# A nanobody against the surface loops of a RidA family protein

The target was a RidA family protein from Chloroflexota, possibly a single domain of it. The site lay in its loops: a proline-rich stretch including E7, P9, D10, P13, T14, G15, P16 and H18, together with L36, G37, Y41 and H115.

Target sequence: MDKLRKEYPDIAPTGPTHVRAVRYGDLMFMSGVTALGTSAYGKSIVEQAGAALSKIKNILGKENASMDDIVKLTTYVTNVEDYREFEEQINNVWAEAFNGEYPANSLIGVAALAHEGLSIEIEAIVGF

Starting nanobody: EVQLVESGGGLVQAGGSLRLSCVASGITSGLITMAWYRQPPGNERDWVATIKGDKIYYADSVKGRFTVSRDNAKNTLYLQMNSLEPEDTATYYCWDYFRNIWGQGTLVTVSS

The two are predicted to dock like this:
Amino acid sequence: MDKLRKEYPDIAPTGPTHVRAVRYGDLMFMSGVTALGTSAYGKSIVEQAGAALSKIKNILGKENASMDDIVKLTTYVTNVEDYREFEEQINNVWAEAFNGEYPANSLIGVAALAHEGLSIEIEAIVGF
Amino acid sequence: EVQLVESGGGLVQAGGSLRLSCVASGITSGLITMAWYRQPPGNERDWVATIKGDKIYYADSVKGRFTVSRDNAKNTLYLQMNSLEPEDTATYYCWDYFRNIWGQGTLVTVSS
């Protein structure tokens, strides 16, 4: 089985030592996606979640797939209390993105993300 | 503090050429992953090209007409634009991925 390395430089460019996604057989493993390079950067966790999920949706569209093909998300936040405070709005962002059929998800608090203005990073495993 | 400054924009007739520069100040480690974007009047910002290490990616609409190059000794990213069309009219921005900074933009107007 070959590893297919994928870039989507119009949607979410990457640094020099990783790629946006690797497809291996029926699974695709996406690098964590953030609001970097969007108007949501430095704004609320709700806006950043929307931007990250929108990028993931657009990437899946290039693969002739949809958000329904996501099997697992891992969601990293810099402040779990902010997540809980805005949980209703974040749930609405998820509901819009997934239309009632949700992937597995882990929510994890971290000390920081790679860029100071980031509040949330979402990585996805996609099944074809 | 790192800043990006674009230059080289102006008014040009269709079929003409322009070379844009993006000079980075306050950088000691070079330009690693950089991109050009453009914003046509009244429209959203569109991706033009990305340089990542030795690889360069272009939007389909500019492929074969635009060329990106980088001079790390001068901390400068270039966009050579040939065979310009009226649809290329936009404000052009450079973006530094690693530092998440945008330049102020330089206006390119292509008249028919």
């Amino acid at each position: 089985m070959d590893k297919l390395r994928k870039e989507y430089p119009d949607i979410a460019p990457t640094g020099p030592t990783h790629v946006r996604a690797v497809r291996y057989g029926d699974l695709m493993f996406m690098s964590g996606v953030t609001a970097l390079g969007t108007s949501a950067y430095g704004k609320s966790i709700v806006e950043q979640a929307g931007a990250a999920l929108s990028k993931i949706k657009n990437i899946l569209g290039k693969e002739n797939a949809s958000m329904d093909d996501i099997v697992k998300l891992t969601t990293y936040v810099t402040n779990v209390e902010d997540y809980r405070e805005f949980e209703e709005q974040i749930n609405n962002v998820w509901a819009e993105a997934f239309n009632g059929e949700y992937p597995a998800n882990s929510l994890i608090g971290v000390a920081a993300l790679a860029h100071e203005g980031l509040s949330i990073e979402i990585e996805a495993i996609v099944g074809f | 503090e790192v800043q990006l400054v674009e230059s080289g924009g102006g008014l040009v007739q269709a079929g003409g050429s322009l070379r844009l520069s993006c000079v980075a100040s306050g950088i000691t480690s070079g330009l690693i992953t950089m991109a050009w974007y453009r914003q046509p009047p009244g429209n959203e910002r569109d991706w033009v090209a990305t340089i990542k290490g030795d690889k360069i990616y272009y939007a389909d609409s500019v492929k074969g007409r635009f060329t990106v190059s980088r001079d790390n000794a001068k901390n400068t990213l270039y966009l050579q634009m040939n065979s310009l069309e009226p649809e290329d009219t936009a404000t052009y921005y450079c973006w530094d991925y690693f530092r998440n900074i945008w330049g102020q933009g330089t206006l390119v107007t292509v008249s028919s």

Residues are numbered sequentially along each chain, without an antibody numbering scheme. All structures and binding outcomes here were computed, and none was measured.

In the starting binder, CDR1 touched the target's P16, CDR2 faced E7, P9 and T14 to H18, and CDR3 reached from P13 to L36, Y41 and H115. Framework W47 lay on the target's P9 and D10, and framework W102 on its G37. Every edit below was made in the binder.

## CDR3 and the target's P13 and L36

The first variant was W95F+Y97S+N100K, all in CDR3. W95 had packed on the target's P13, L36 and G37, and Y97 on P13, T14, G15 and L36. N100 had touched L36 and Y41 and hydrogen-bonded to the G37 backbone. With these edits made, predicted binding fell steeply. No reliable pose emerged, and the cost of two smaller side chains could not be separated from that of a new charge.

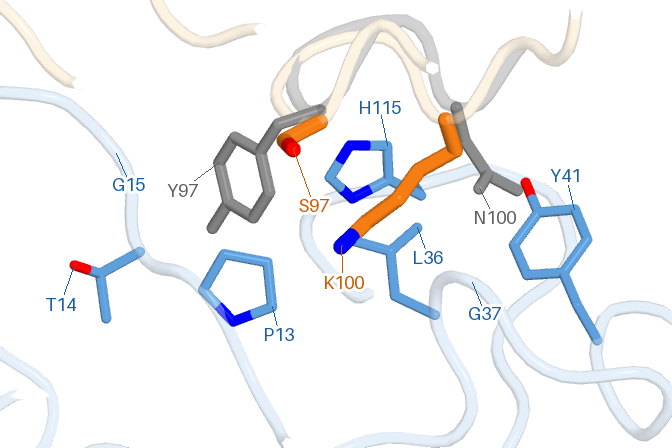
Y97S and N100K overlaid on the earlier pose near the target's P13, L36 and Y41, with old side chains gray, new ones orange and target residues blue. These views use one predicted model apiece and draw its polar contacts as dashes; the text counts only contacts that most of the models share.

Y57W+N100R replaced the CDR2 tyrosine resting on the target's P9 and the asparagine beside its L36. Per the model, the pair probably lowered affinity. The binder could not be placed with confidence. A long, positive side chain may have suited the L36 surface poorly, though neither edit was isolated.

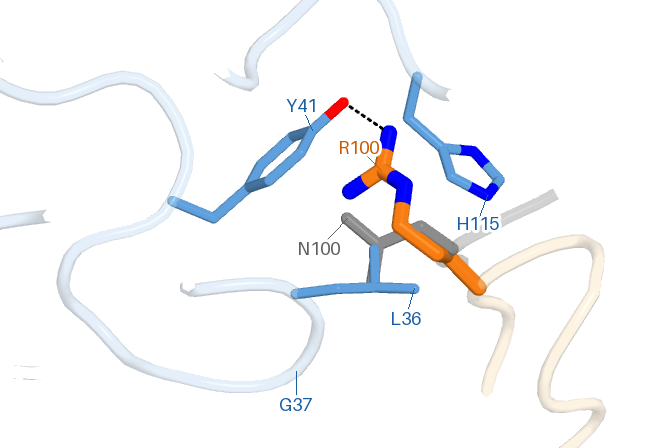
N100R near the target's L36, G37, Y41 and H115.

T50N+Y97R+N100D changed a CDR2 contact with the target's P9 and the two CDR3 residues flanking its L36. Next to the running best, this variant was predicted to bind about equally well. N50 only grazed P9 and P13, while D100 kept L36 and Y41 but lost the G37 bond. R97 packed on P13, T14 and L36 and bonded to the P13 backbone, but approached the target's like-charged R20. Gains and losses may have cancelled.

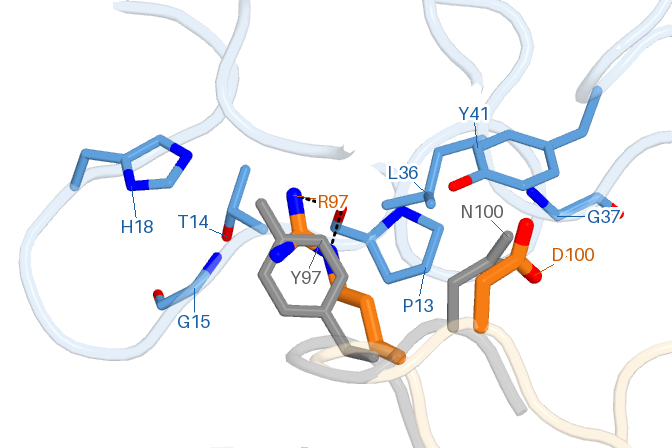
Y97R and N100D beside the target's P13, T14, L36 and Y41.

## CDR1 and the target's G15 and P16

I32L+T33S+Y57P altered two CDR1 residues and one in CDR2. I32 had packed on the target's P16, T33 had brushed T14 to P16, and Y57 had covered P9. The modelled grip was scarcely tighter or looser than before. L32 made no lasting contact, S33 stayed marginal and P57 still met P9. The binder's F98 now reached P16, perhaps compensating.

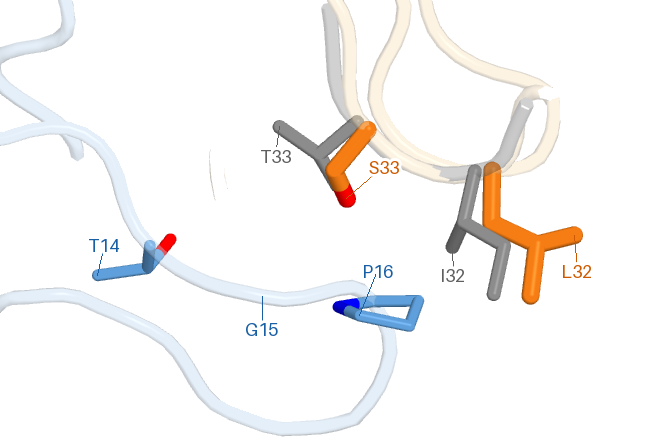
T33S and I32L beside the target's T14, G15 and P16.

T33V alone replaced the threonine that skimmed the target's T14 to P16. With it, the binder was expected to bind more tightly, and it became the running best. V33 packed on G15, the binder's F98 gained P16, and its Y97 traded P13 for H115. Valine has threonine's shape with a methyl in place of the hydroxyl, which probably suited the flat surface of a glycine.

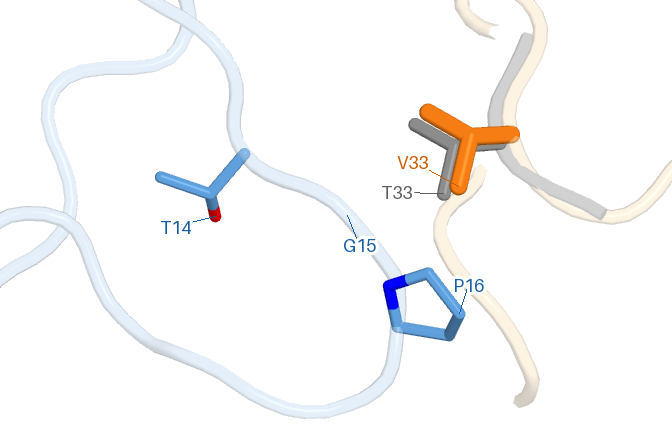
T33V beside the target's T14, G15 and P16.

## Positions 97 and 100 around the target's L36

T50S+N100K changed a threonine now hardly touching the target's P9 and the asparagine bonded to its G37. The variant showed sharply reduced binding in the prediction. It had no dependable pose. Lysine at 100 had now appeared in two large losses, making it the likelier cause, without proof.

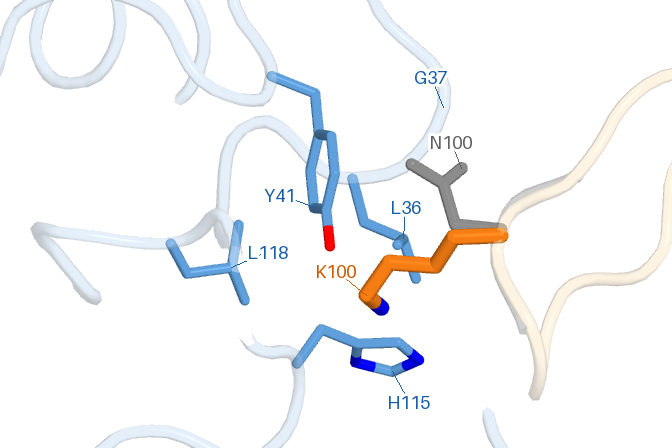
N100K overlaid on the earlier pose near the target's L36, G37, Y41 and H115.

I32S+Y57L+Y97F touched all three CDRs. I32 had met the target's P16, and Y57 its E7 and P9. Y97 had packed on T14, G15, L36 and H115, with hydrogen bonds to the G15 backbone and, through its own backbone, to H115. Once these edits were made, computed binding dropped far. S32 left P16, L57 kept both partners, and F97 regained P13 but lost H115 and both bonds. The missing packing and bonds plausibly added up.

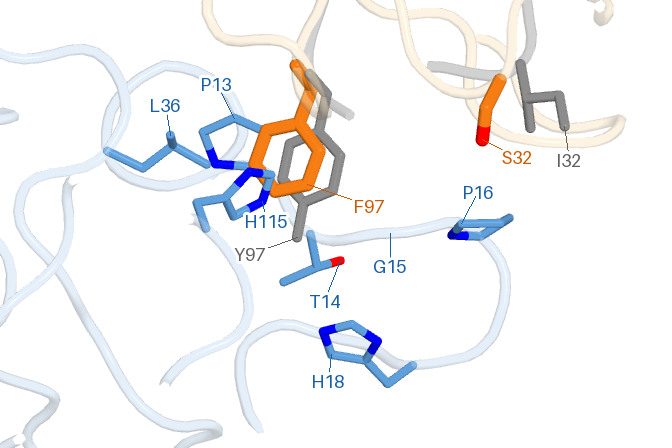
Y97F and I32S near the target's P13, G15, P16 and L36.

Y97L changed only that tyrosine, which spanned the target's T14, G15, L36 and H115. According to the model, it probably weakened affinity. L97 touched just P13 and T14, and the binder's F98 came off P16. In this setting, leucine apparently gave up the ring's reach and hydrogen bonding for little return.

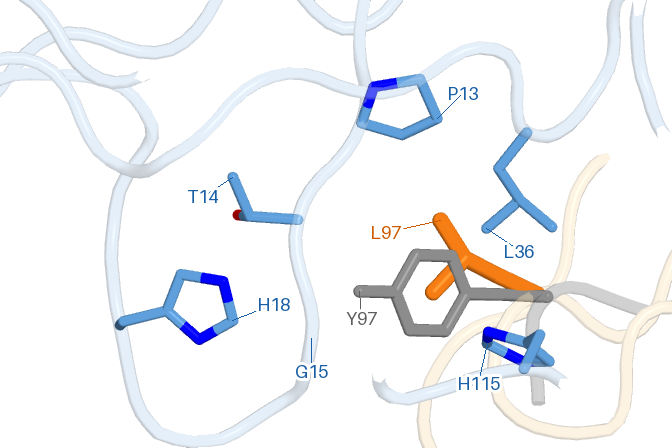
Y97L among the target's P13, T14, G15, L36 and H115.

I32D+V33I+N100R altered the residues on the target's P16, G15 and L36, respectively. Compared with the running best, it was predicted to bind far worse. No trustworthy pose was found. A charge against proline, extra bulk against glycine and the arginine were all possible causes.

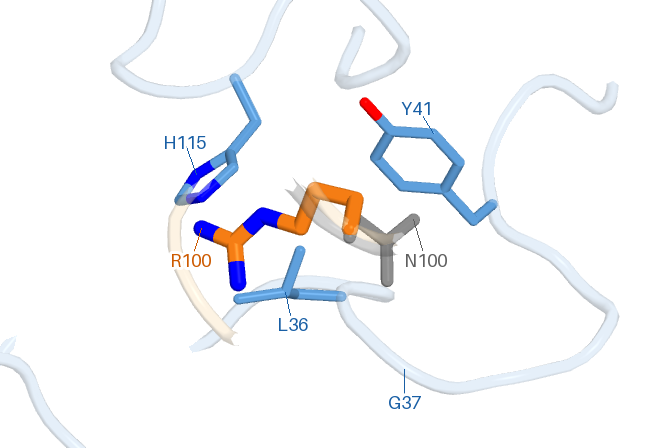
N100R overlaid on the earlier pose near the target's L36, G37, Y41 and H115.

I32V+Y97M+N100I replaced the contact with the target's P16 and two CDR3 residues that packed on L36 and bonded to its backbone elsewhere. The predicted grip was much looser. The pose was again uncertain, so contacts offered no explanation, although neither new CDR3 side chain could have supplied those bonds.

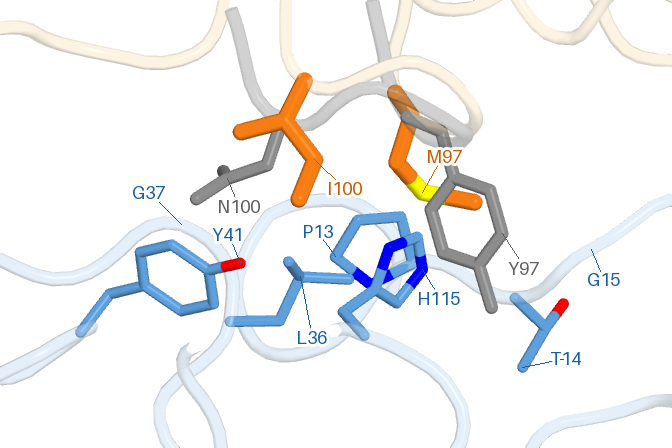
Y97M and N100I near the target's P13, G15, L36 and Y41.

## CDR2 and the target's E7 and P9

Y57W+F98I changed the tyrosine on the target's E7 and P9, and the CDR3 phenylalanine that packed on P16 and bonded through its backbone to H115. With this pair, tighter binding was expected, and both edits were carried forward. W57 kept E7 and P9, and I98 kept the H115 bond but left P16. The binder's T50 now packed on P9 and bonded to its backbone, Y97 moved its bond from G15 to P13, and K52 lost its packing on P16. A broader ring against proline may have helped, but credit could not be divided. The result also pointed to N100R as the liability in the earlier Y57W variant.

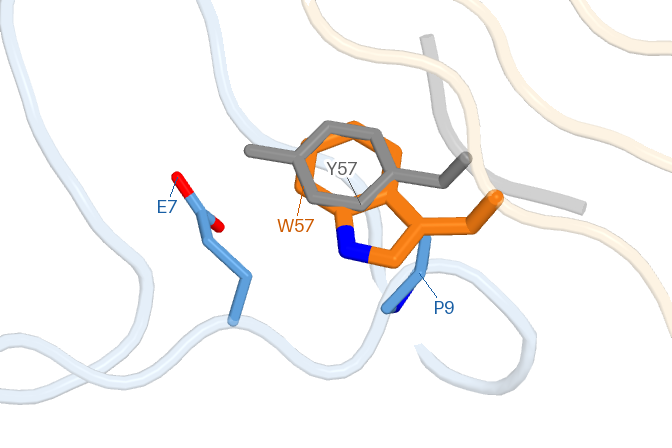
Y57W beside the target's E7 and P9.

K55R changed a CDR2 lysine that had no consistent contact with the target. It showed essentially unchanged binding in the model. R55 only brushed the target's E7, probably too lightly to matter.

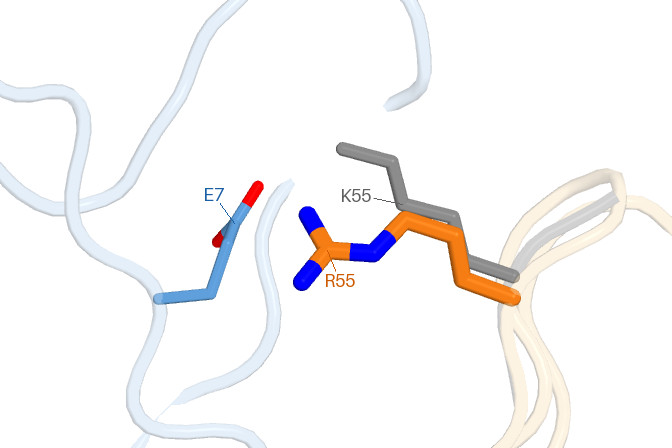
K55R near the target's E7.

## Across the P13–P16 loop and its neighbours

Y97V+I98S+N100Q altered CDR3. Y97 had packed on the target's P13, T14 and L36 and bonded to the P13 backbone, I98 had bonded to H115, and N100 now touched only L36. With the three edits in place, predicted binding went down steeply. V97 kept only P13 packing, S98 lost the H115 bond, and Q100 stayed on L36. The binder's W95 also left L36 and G37, and T50 lost its P9 bond. New packing on P16 and E7 apparently could not offset these losses.

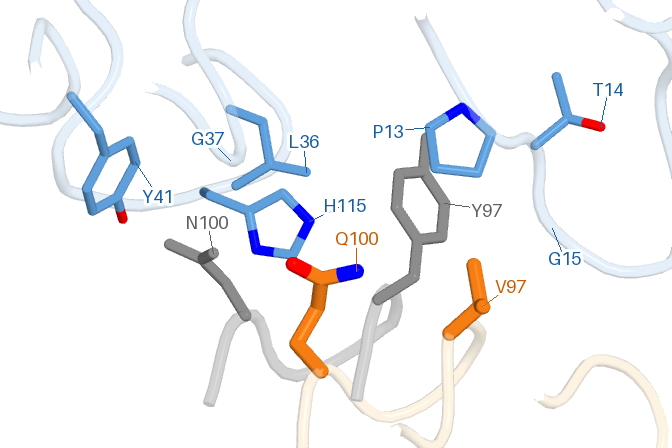
Y97V and N100Q near the target's P13, L36, G37 and Y41.

N100E alone replaced the asparagine on the target's L36. The model indicated that it probably lowered affinity. Yet E100 packed on L36 and Y41 and bonded to the G37 backbone, while the binder's Y97 lost its P13 bond but gained G15, and W102 gained G37. The contacts did not explain the result. Length may have mattered, since the shorter aspartate had been tolerated alongside other edits.

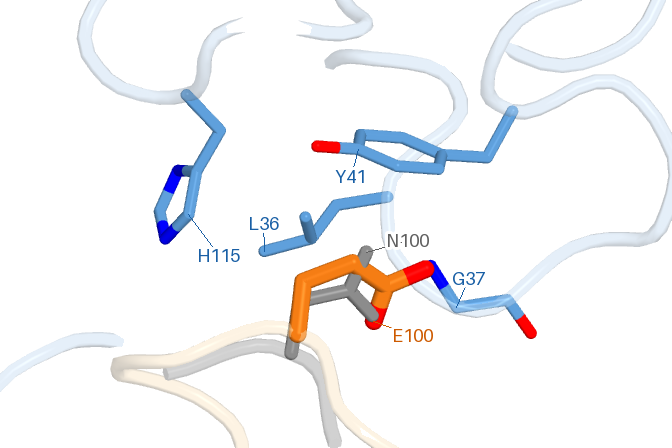
N100E beside the target's L36, G37, Y41 and H115.

V33N+K52N+Y97N replaced the valine on the target's G15, the tyrosine on its P13, and a CDR2 lysine. That lysine had formed a salt bridge with E7 and hydrogen bonds to T14 and the G15 and H18 backbones. Against the running best, the variant was predicted to bind much worse. No credible pose remained. Short, neutral asparagine could hardly reproduce the lysine's network, though the other edits may also have contributed.

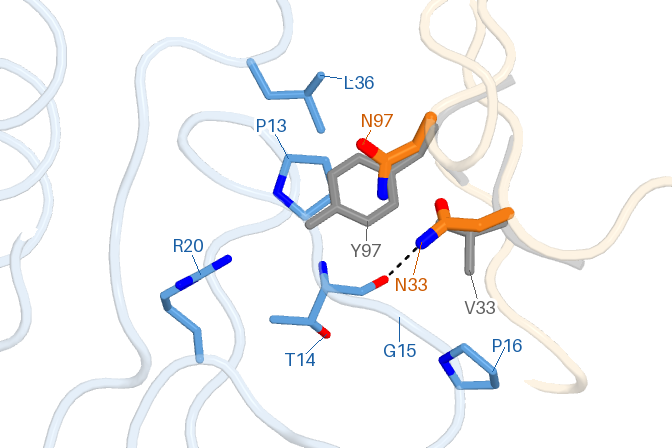
Y97N and V33N near the target's P13, G15, P16 and L36.

W57F+Y97F changed the rings on the target's E7 and P9 and on its P13, T14 and L36. The computed grip was looser than before. Both phenylalanines kept those partners, but the bonds from position 97 to P13 and from the binder's T50 to P9 disappeared. Their loss may have accounted for the decline.

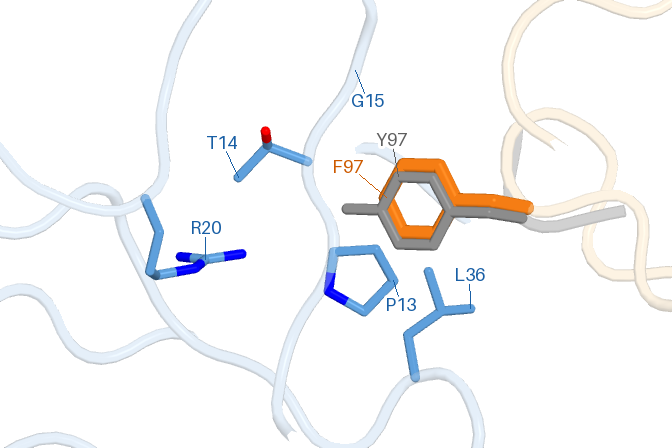
Y97F beside the target's P13, T14 and L36.

G30P replaced a CDR1 glycine that lay clear of the target. With it, the binder was expected to bind about as tightly, and the running best stood. P30 made no steady contact either, and the loop seemed to tolerate a stiffer backbone.

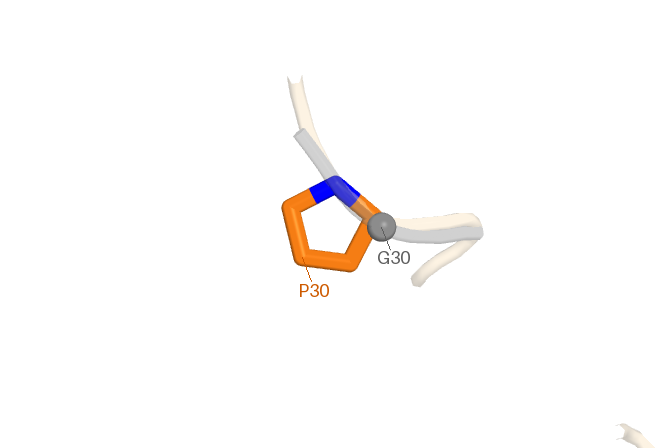
G30P, with no target residue close enough to be drawn.

G30P+I32L+Y97V combined that edit with changes to the isoleucine on the target's P16 and the tyrosine on its P13, T14 and L36. The variant showed improved predicted binding and became the running best. P30 stayed clear, L32 packed on P16, and V97 touched only P13. The binder's K52 and I98 now also packed on P16. A compact residue at 97 may have let the binder close around that proline. No edit could claim the gain, however, and Y97V had fared poorly with I98S+N100Q.

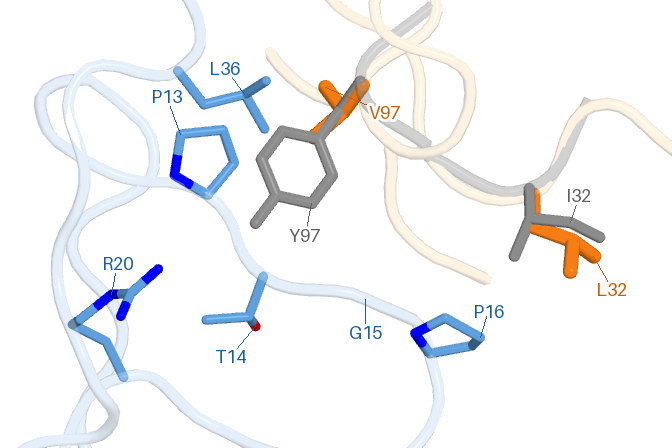
Y97V and I32L near the target's P13, T14, G15 and P16.

## The interface as a whole

The best design overall carried G30P+I32L+T33V+Y57W+Y97V+F98I. It was predicted to bind far better than the start, with a confidently modelled interface.

Final nanobody: EVQLVESGGGLVQAGGSLRLSCVASGITSPLLVMAWYRQPPGNERDWVATIKGDKIWYADSVKGRFTVSRDNAKNTLYLQMNSLEPEDTATYYCWDVIRNIWGQGTLVTVSS

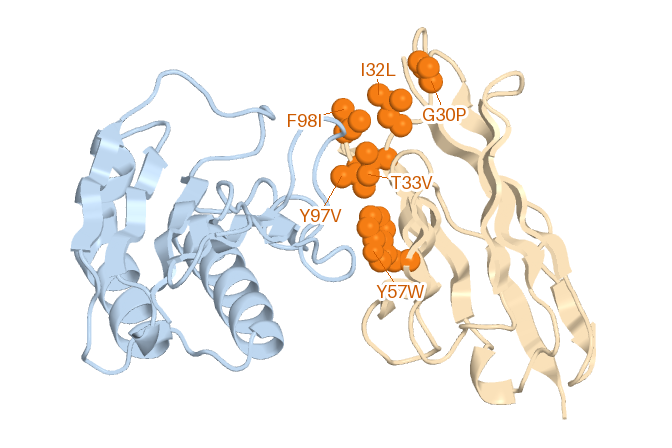
The final complex, with the target pale blue, the binder pale orange and side chains that differ from the start as orange spheres.

The predictions favored nonpolar cover for the target's prolines and glycines. The binder's W47 and W57 lay on P9, W95 and V97 on P13, L32 and I98 on P16, and W95 and W102 on G37. Valine at 33, against G15, was the only edit to give a predicted gain by itself.

The polar anchors of the favored design were the binder's K52, which tied E7 to the T14–H18 stretch, T50 bonded to the P9 backbone, and the backbone of residue 98 bonded to H115. Position 97 depended on its surroundings: tyrosine outperformed leucine, while valine was favored only in the final combination. Positions 30 and 55 mattered little when changed alone.

At position 100, beside the target's L36, the predictions favored keeping the short asparagine. They argued against glutamate there and, on evidence from combined edits only, against lysine, arginine, glutamine or isoleucine at 100, small or polar residues at 32, and replacing K52 or W95.